# Fitting a nanobody to a ferredoxin domain

The target is a 4Fe-4S ferredoxin iron-sulfur binding domain-containing protein from Nitrososphaera, or possibly one domain of it. The binder is a 120-residue nanobody.

Target sequence: MPIDPNFQANRVATTFENLKVWKNKISNLGIYGTNVAVDFDLCVGDGACIEVCPTNVFDWQGVGADRKALPSRERDCIYCFGCEAVCPKFAIRVSKP

Starting nanobody: QGQLVESGGGLVQPGGSLRLSCADAGDDISRHLTAWYRQAPGKERELVARILPDGEIAYADFVKGRFTISRDNAKSTLYLQMNSLKPEDTAMYYCARFDILSIRDLKTYWGQGTRVTVSA

In silico complex, binder last:
Amino acid sequence: MPIDPNFQANRVATTFENLKVWKNKISNLGIYGTNVAVDFDLCVGDGACIEVCPTNVFDWQGVGADRKALPSRERDCIYCFGCEAVCPKFAIRVSKP
Amino acid sequence: QGQLVESGGGLVQPGGSLRLSCADAGDDISRHLTAWYRQAPGKERELVARILPDGEIAYADFVKGRFTISRDNAKSTLYLQMNSLKPEDTAMYYCARFDILSIRDLKTYWGQGTRVTVSA
Repeated sequence: MPIDPNFQANRVATTFENLKVWKNKISNLGIYGTNVAVDFDLCVGDGACIEVCPTNVFDWQGVGADRKALPSRERDCIYCFGCEAVCPKFAIRVSKP
Repeated sequence: QGQLVESGGGLVQPGGSLRLSCADAGDDISRHLTAWYRQAPGKERELVARILPDGEIAYADFVKGRFTISRDNAKSTLYLQMNSLKPEDTAMYYCARFDILSIRDLKTYWGQGTRVTVSA
């Protein structure tokens, strides 16, 4: 399920390690990041985005089957859109500011 | 040189259909991740549909079964069949090819776009 382009409009932001975490009433984990947003409720920790990202935006968060791609360095994104396209769950949205 | 050239856009009434084509002259799209993106006026570019190199297909939620992505490897051409078109589908539609060259070495190639206008 791809992230709604307006996902910020109906969500409340908190902070995790200098990243915004966007949640609404139905979110369990929420959407991490803003310009490079990863929906942790969709991400299955496949790692394709980490492998392809030319500017190393992502870190692994968590371990084993619960790991997620954390967009720790979203400010370094060059907006190639590769991470969106490779994600098997469409868990990633890139927005050029 | 891999140039992407879109065609098939135009003006259509709501409920109508269009078939978009993207030719990739001089390269073989079957070995690449390919996708359709769109950008409406004043909005951000968004993924519509993509095909992985292994042929696995995924669609954005707004497609809701109305569009079909496909490719003809013999012609090196990517297609988007668009049915039940709505005014909110009005956008410039872009073909994209993603070359995964090695670990952390991905390059994206864009076409120039084809305009789709859905209005009465």

Numbering runs sequentially along each chain, rather than following an antibody scheme. The target's site combines two helical stretches, around Val52 and Ala85, with loop residues including Cys80, Phe81 and Phe90. Much of it is nonpolar, with charges at Glu51, Glu84 and Arg93.

Every structure and binding outcome here is computed, not measured. Each step mutates the working design, meaning the best nanobody so far, and is judged against it.

## Step 1: R104G

Problem: The binder's Arg104, in CDR3, rests against target Cys53 and Asn56 and shares a backbone-to-backbone hydrogen bond with Glu51. Does R104G lose predicted affinity?

Solution: Yes, predicted affinity falls, and arginine stays. Glycine keeps the backbone bond but loses the packing, which suggests that the side chain contributes too.

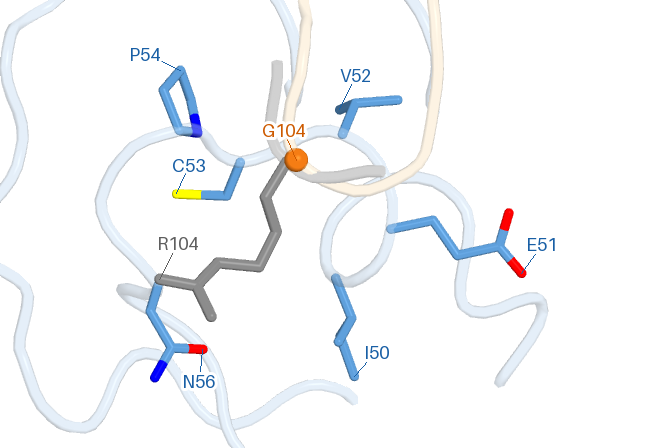
R104G near target Glu51, Cys53 and Asn56, with the old side chain gray, the new residue orange and the target blue. In every panel, a dashed line is a polar contact in that particular model; the description keeps to bonds found in a majority of the models.

## Step 2: R50F/F98I

Problem: The binder's Arg50, in CDR2, hydrogen-bonds to the target backbone at Ala85 and Cys87 and touches Phe90. Phe98, in CDR3, covers target Phe81, Gly82 and Ala85. After R50F/F98I, how well should the nanobody bind?

Solution: Far less well, by prediction, so both mutations are dropped. No reliable bound arrangement emerges. Lost hydrogen bonds or a lost aromatic ring could be responsible, but this pair cannot tell us which.

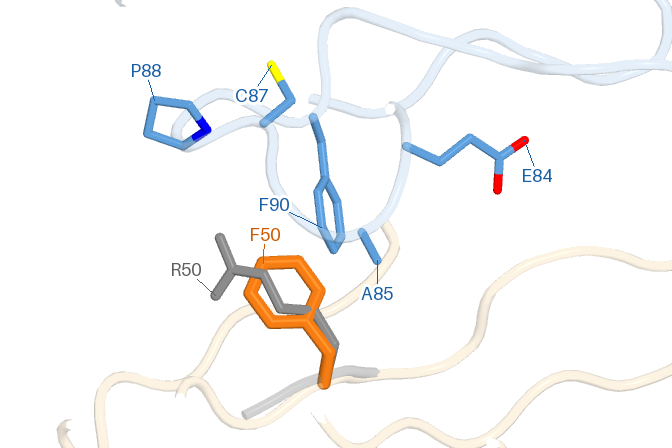
R50F laid onto the earlier design's pose, beside target Ala85, Cys87 and Phe90.

## Step 3: I29L/F98W

Problem: Ile29, in CDR1, has no lasting contact with the target, while the binder's Phe98 lies against target Phe81, Gly82 and Ala85. Is I29L/F98W an upgrade?

Solution: Yes, a predicted upgrade, and it becomes the working design. Trp98 keeps the packing and adds a hydrogen bond to the backbone of target Cys80, something its ring NH can do and a phenyl ring cannot. Elsewhere, binder Leu52 now meets target Val86, binder Leu106 leaves target Gly82, and binder Thr108 loses its own bond to Cys80. Leu29 still makes no steady contact, so tryptophan is the likelier contributor, though this step does not isolate it.

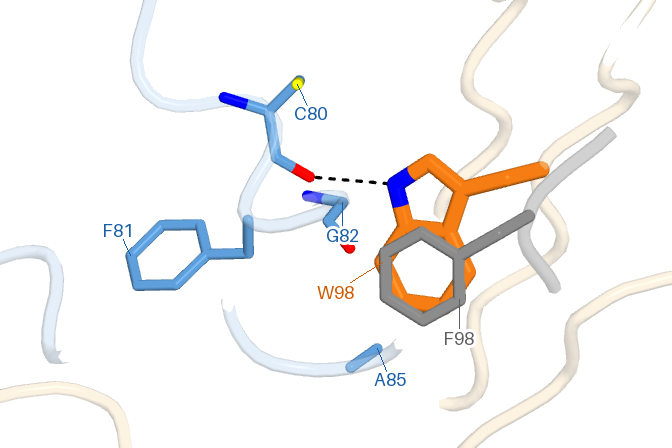
F98W beside target Cys80, Phe81, Gly82 and Ala85.

## Step 4: R104F/L106V

Problem: The binder's Arg104 now hydrogen-bonds to target Asn56 in addition to its earlier contacts. Its CDR3 neighbor Leu106 sits against target Val52 and Pro54. Should R104F/L106V be considered a gain-of-binding variant?

Solution: No, predicted binding drops sharply, and the pair is discarded. Phe104 only touches target Asn56, without either hydrogen bond, and the shorter Val106 reaches only target Val52. Losing polar groups and losing reach may both matter.

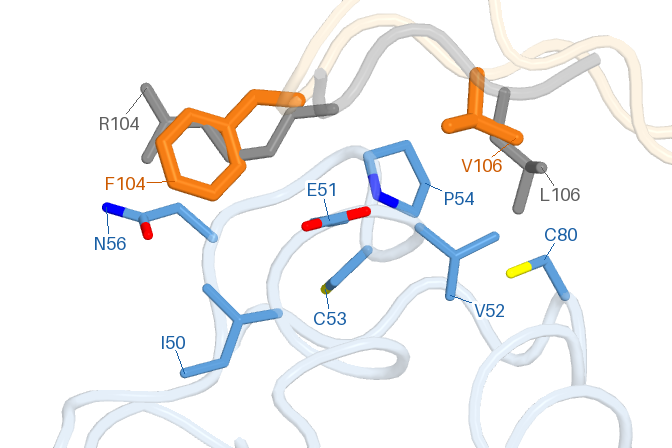
R104F/L106V near target Glu51, Val52, Pro54 and Asn56.

## Step 5: R50I

Problem: In the working design, Arg50 bonds to the backbone of target Ala85 and leans on Ala85 and Phe90. How does R50I fare by comparison?

Solution: It fares far worse in the prediction and is set aside. The nanobody cannot be placed with confidence. Isoleucine has no side-chain hydrogen-bond donor, which probably leaves the target backbone without a partner.

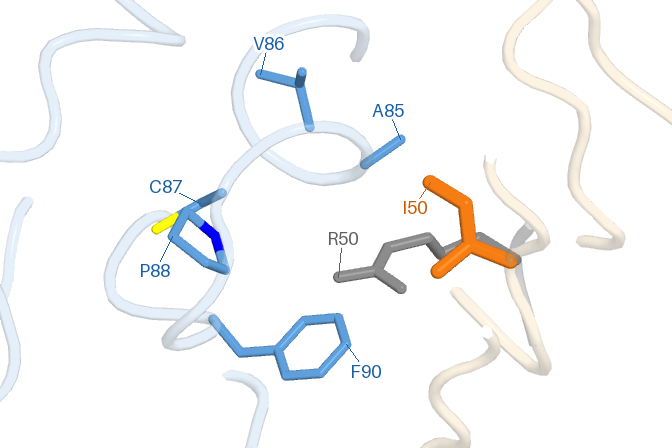
R50I laid onto the earlier design's pose, near target Ala85, Cys87 and Phe90.

## Step 6: L52Y/T108S

Problem: Leu52, in CDR2, touches target Val86, and Thr108, in CDR3, touches target Cys80. Does L52Y/T108S lose predicted affinity?

Solution: Yes, the predicted loss is large, and neither mutation is kept. The bound arrangement is too uncertain to read contacts from. Tyrosine may be too bulky, or serine may miss threonine's methyl group, but both are conjecture.

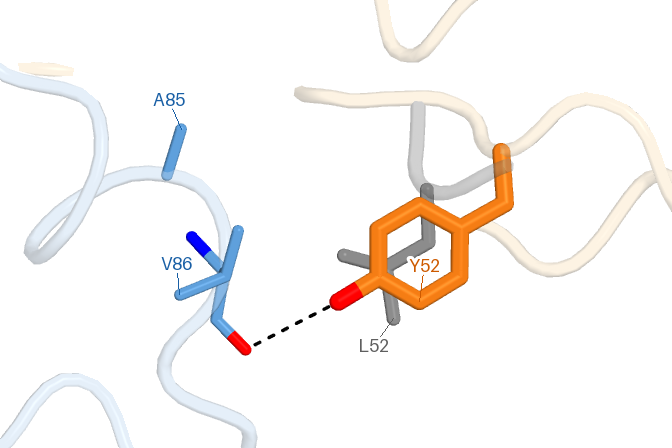
L52Y beside target Ala85 and Val86.

## Step 7: R50F

Problem: R50F now comes alone, replacing the binder arginine that bonds to target Ala85 and lies against Phe90. How well should this variant bind?

Solution: Much less well, according to the prediction, so Arg50 remains. No convincing complex forms even with position 98 untouched. A ring might seem a natural partner for target Phe90, but it apparently cannot replace arginine's polar tip.

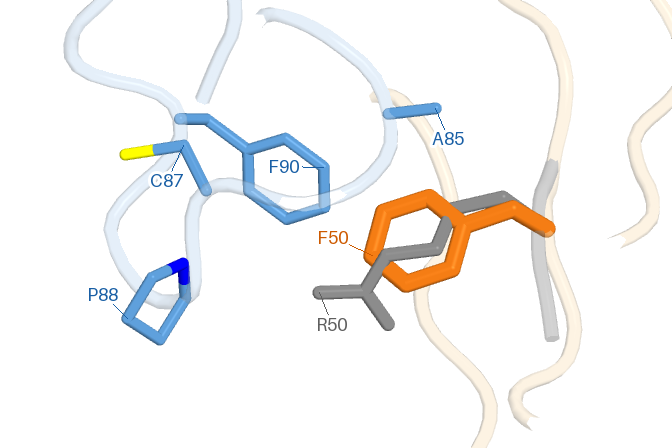
R50F laid onto the earlier design's pose, with target Ala85, Cys87, Pro88 and Phe90.

## Step 8: W98L/L106F

Problem: The binder's Trp98 bonds to target Cys80 and covers Phe81, Gly82 and Ala85, while its Leu106 meets target Val52 and Pro54. Is W98L/L106F an upgrade?

Solution: No, it is a steep predicted downgrade, and the working design stands. There is no trustworthy pose to inspect. Leucine lacks tryptophan's broad face and donor, and phenylalanine may crowd position 106, so either could be the cause.

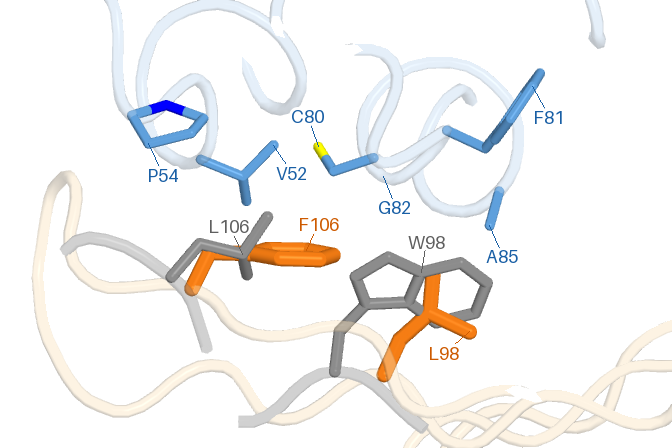
W98L/L106F near target Val52, Pro54, Cys80 and Phe81.

## Step 9: I103R

Problem: Ile103, in CDR3, only grazes target Glu51. Should I103R count as a gain-of-binding variant?

Solution: Yes, it gains predicted binding and joins the working design. Arg103 lies along target Glu51 and forms a salt bridge with it. A long, positive side chain probably suits this acidic spot better than a short hydrocarbon branch.

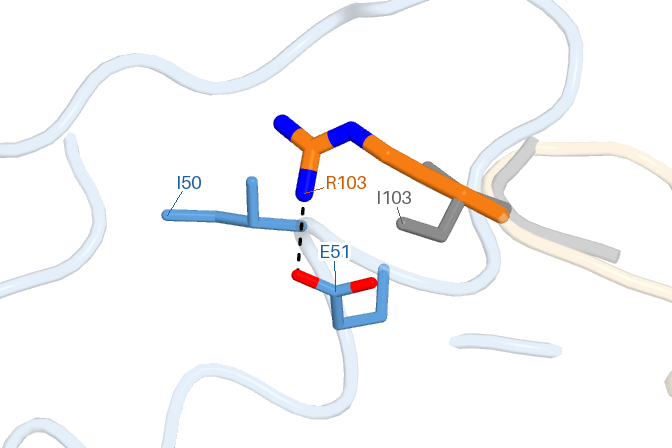
I103R beside target Ile50 and Glu51.

## Step 10: R50W

Problem: The binder's Arg50 now bonds to the target backbone at both Ala85 and Cys87, while contacting Ala85 and Phe90. How does R50W fare against the working design?

Solution: It is predicted to fare far worse and is rejected. No dependable pose is found. Tryptophan has a donor, but one NH in a rigid ring probably cannot match arginine's several donors on a flexible stalk.

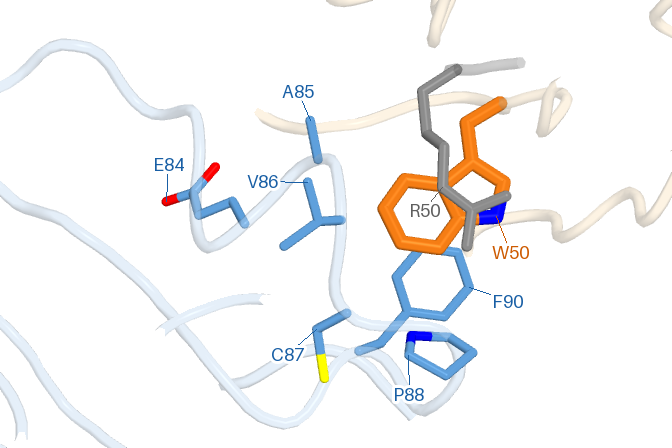
R50W near target Ala85, Cys87 and Phe90.

## Step 11: W98F

Problem: The binder's Trp98 bonds to target Cys80 and covers Phe81, Gly82 and Ala85. Does W98F, which restores the starting residue, lose predicted affinity?

Solution: Yes, predicted affinity is lost, so tryptophan stays. Phenylalanine covers the same residues without the hydrogen bond. Binder Thr108 bonds to target Cys80 instead, and binder Leu106 picks up target Cys80 and Gly82. However, binder Arg50 loses its packing with target Ala85 and its bond to Cys87, and binder Leu52 leaves target Val86. This isolates tryptophan's benefit, which may come from both its own bond and its effect on CDR2.

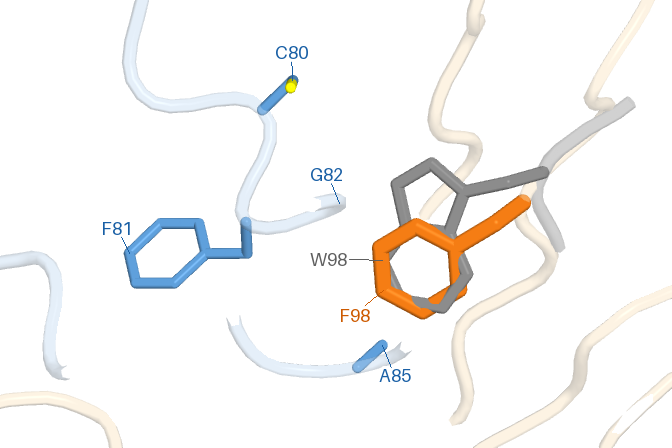
W98F beside target Cys80, Phe81, Gly82 and Ala85.

## Step 12: T108I

Problem: The binder's Thr108 rests against target Cys80. After T108I, how well should the nanobody bind?

Solution: Predicted binding is far weaker, and threonine is retained. The variant has no well-defined position on the target, so contacts do not explain the loss. The spot may need threonine's hydroxyl or lack room for isoleucine.

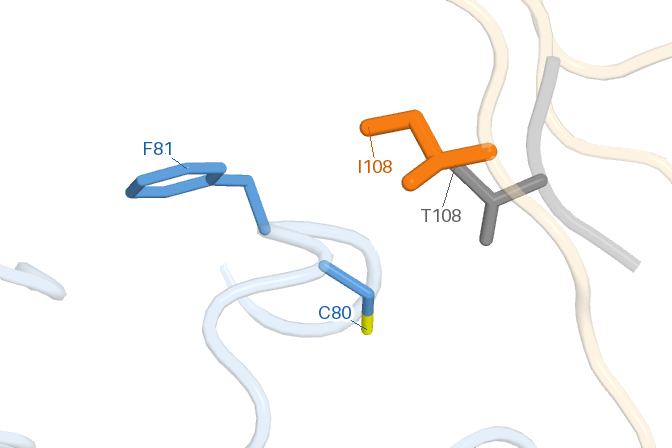
T108I beside target Cys80 and Phe81.

## Step 13: R103H/R104V

Problem: The binder's Arg103 forms a salt bridge with target Glu51, and its Arg104 engages target Glu51, Cys53 and Asn56. Is R103H/R104V an upgrade?

Solution: No, it is a large predicted downgrade, and both arginines stay. His103 bonds to the Glu51 backbone but makes no salt bridge, and Val104 holds no steady contact. Binder Leu106 trades target Val52 for Cys80, and framework Glu44 loses its contact with target Ser95. This stretch of CDR3 seems to loosen, with neither mutation isolated as the cause.

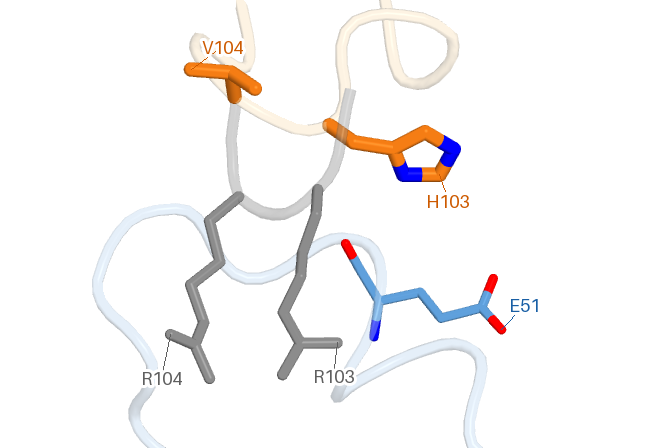
R103H/R104V near target Glu51, with the old binder laid onto the new pose.

## Step 14: L33I/R103P

Problem: Leu33, in CDR1, touches target Ala85 and Val86, while the binder's Arg103 pairs with target Glu51. Is L33I/R103P a gain-of-binding variant?

Solution: No, it loses predicted binding and is not carried forward. Ile33 reaches only target Val86, and Pro103 hardly meets target Glu51. The missing salt bridge is a plausible cost, and thinner packing may add to it.

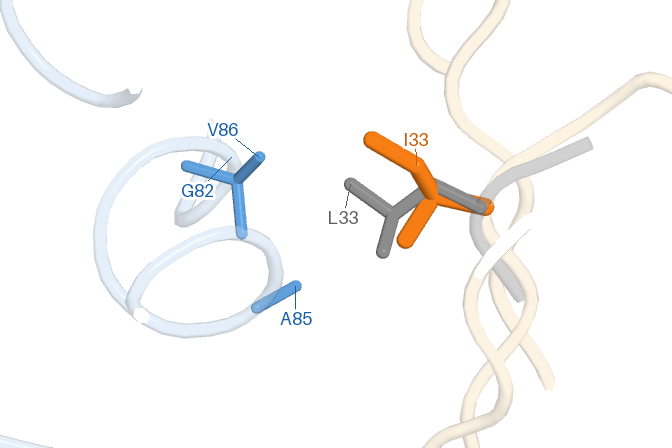
L33I near target Gly82, Ala85 and Val86.

## Step 15: A58G/S102G

Problem: Ala58, in CDR2, sits against target Phe90, and Ser102, in CDR3, just brushes target Glu51. How does A58G/S102G fare?

Solution: It fares better in the prediction and becomes the working design. Gly58 only skims target Phe90, and Gly102 stays marginal at target Glu51, so contacts do not explain the gain. Glycine may let one or both loops settle more comfortably.

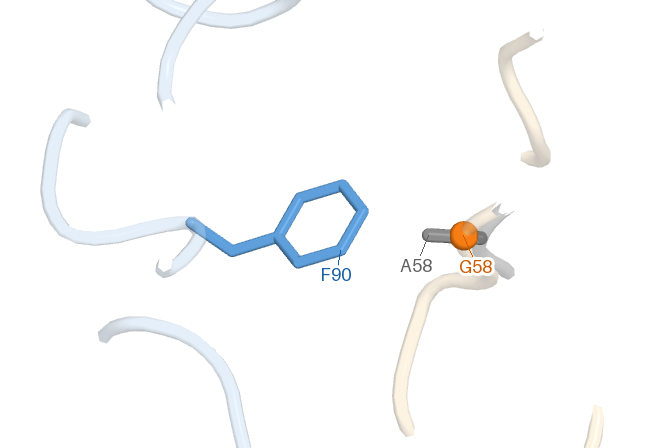
A58G beside target Phe90.

## Step 16: W98F/D99V

Problem: The binder's Trp98 still bonds to target Cys80 and covers Phe81, Gly82 and Ala85. Its CDR3 neighbor Asp99 has no lasting target contact. Does W98F/D99V lose predicted affinity?

Solution: Yes, predicted affinity falls, and the pair is dropped. Phe98 keeps the packing but not the bond, and Val99 makes no steady contact. Binder Thr108 again bonds to target Cys80, binder Leu106 trades target Pro54 for Gly82, and binder Arg50 stops packing against target Ala85. The resemblance to step 11 suggests that W98F could account for the loss, leaving the effect of D99V unknown.

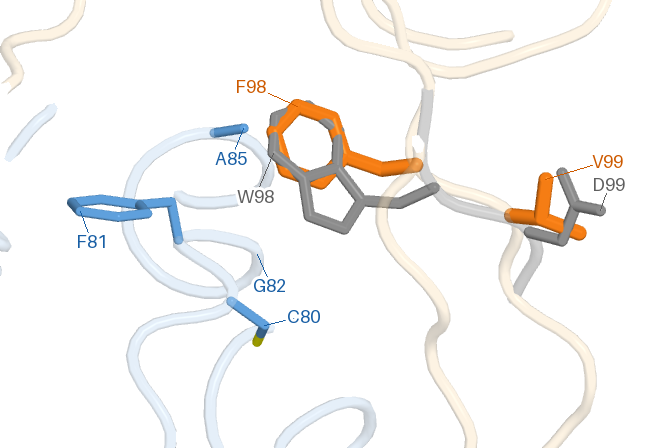
W98F/D99V with target Cys80, Phe81, Gly82 and Ala85.

## The resulting design

The best design comes from step 15 and carries I29L/A58G/F98W/S102G/I103R. It is predicted to bind far better than the starting nanobody, with a confidently modelled interface.

Final sequence: QGQLVESGGGLVQPGGSLRLSCADAGDDLSRHLTAWYRQAPGKERELVARILPDGEIGYADFVKGRFTISRDNAKSTLYLQMNSLKPEDTAMYYCARWDILGRRDLKTYWGQGTRVTVSA

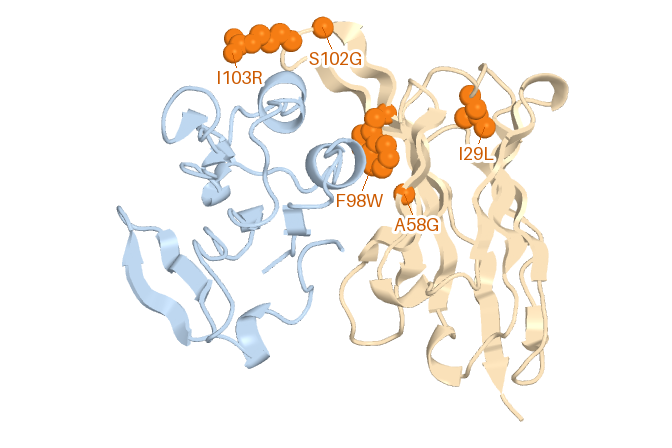
The final complex, with the target pale blue, the binder pale orange and side chains that differ from the start as orange spheres.

## What this target wants

The predictions favor side chains that pack against the target while hydrogen-bonding to its backbone: binder Arg50 at target Ala85, Cys87 and Phe90, and binder Trp98 at target Cys80 and Phe81. They also favor arginines at binder positions 103 and 104, one pairing with target Glu51 and the other reaching Cys53 and Asn56.

Around these, the binder's nonpolar Leu33, Leu52, Ile100 and Leu106 cover the target's helical stretches, and its compact Thr108 meets target Cys80. The framework supplies contacts that no mutation tests: Tyr37 and Trp110 on target Phe81, Leu47 on target Phe90, Asp61 on target Met1 and Pro2, and Glu44 paired with target Arg93. Glycines at binder positions 58 and 102 are favored as a pair, for unclear reasons.

In the binder, the predictions argue against hydrophobic or aromatic replacements for Arg50, phenylalanine at 98, glycine at 104 and isoleucine at 108. Although much of the site is nonpolar, they favor keeping well-placed polar groups over adding hydrophobic bulk.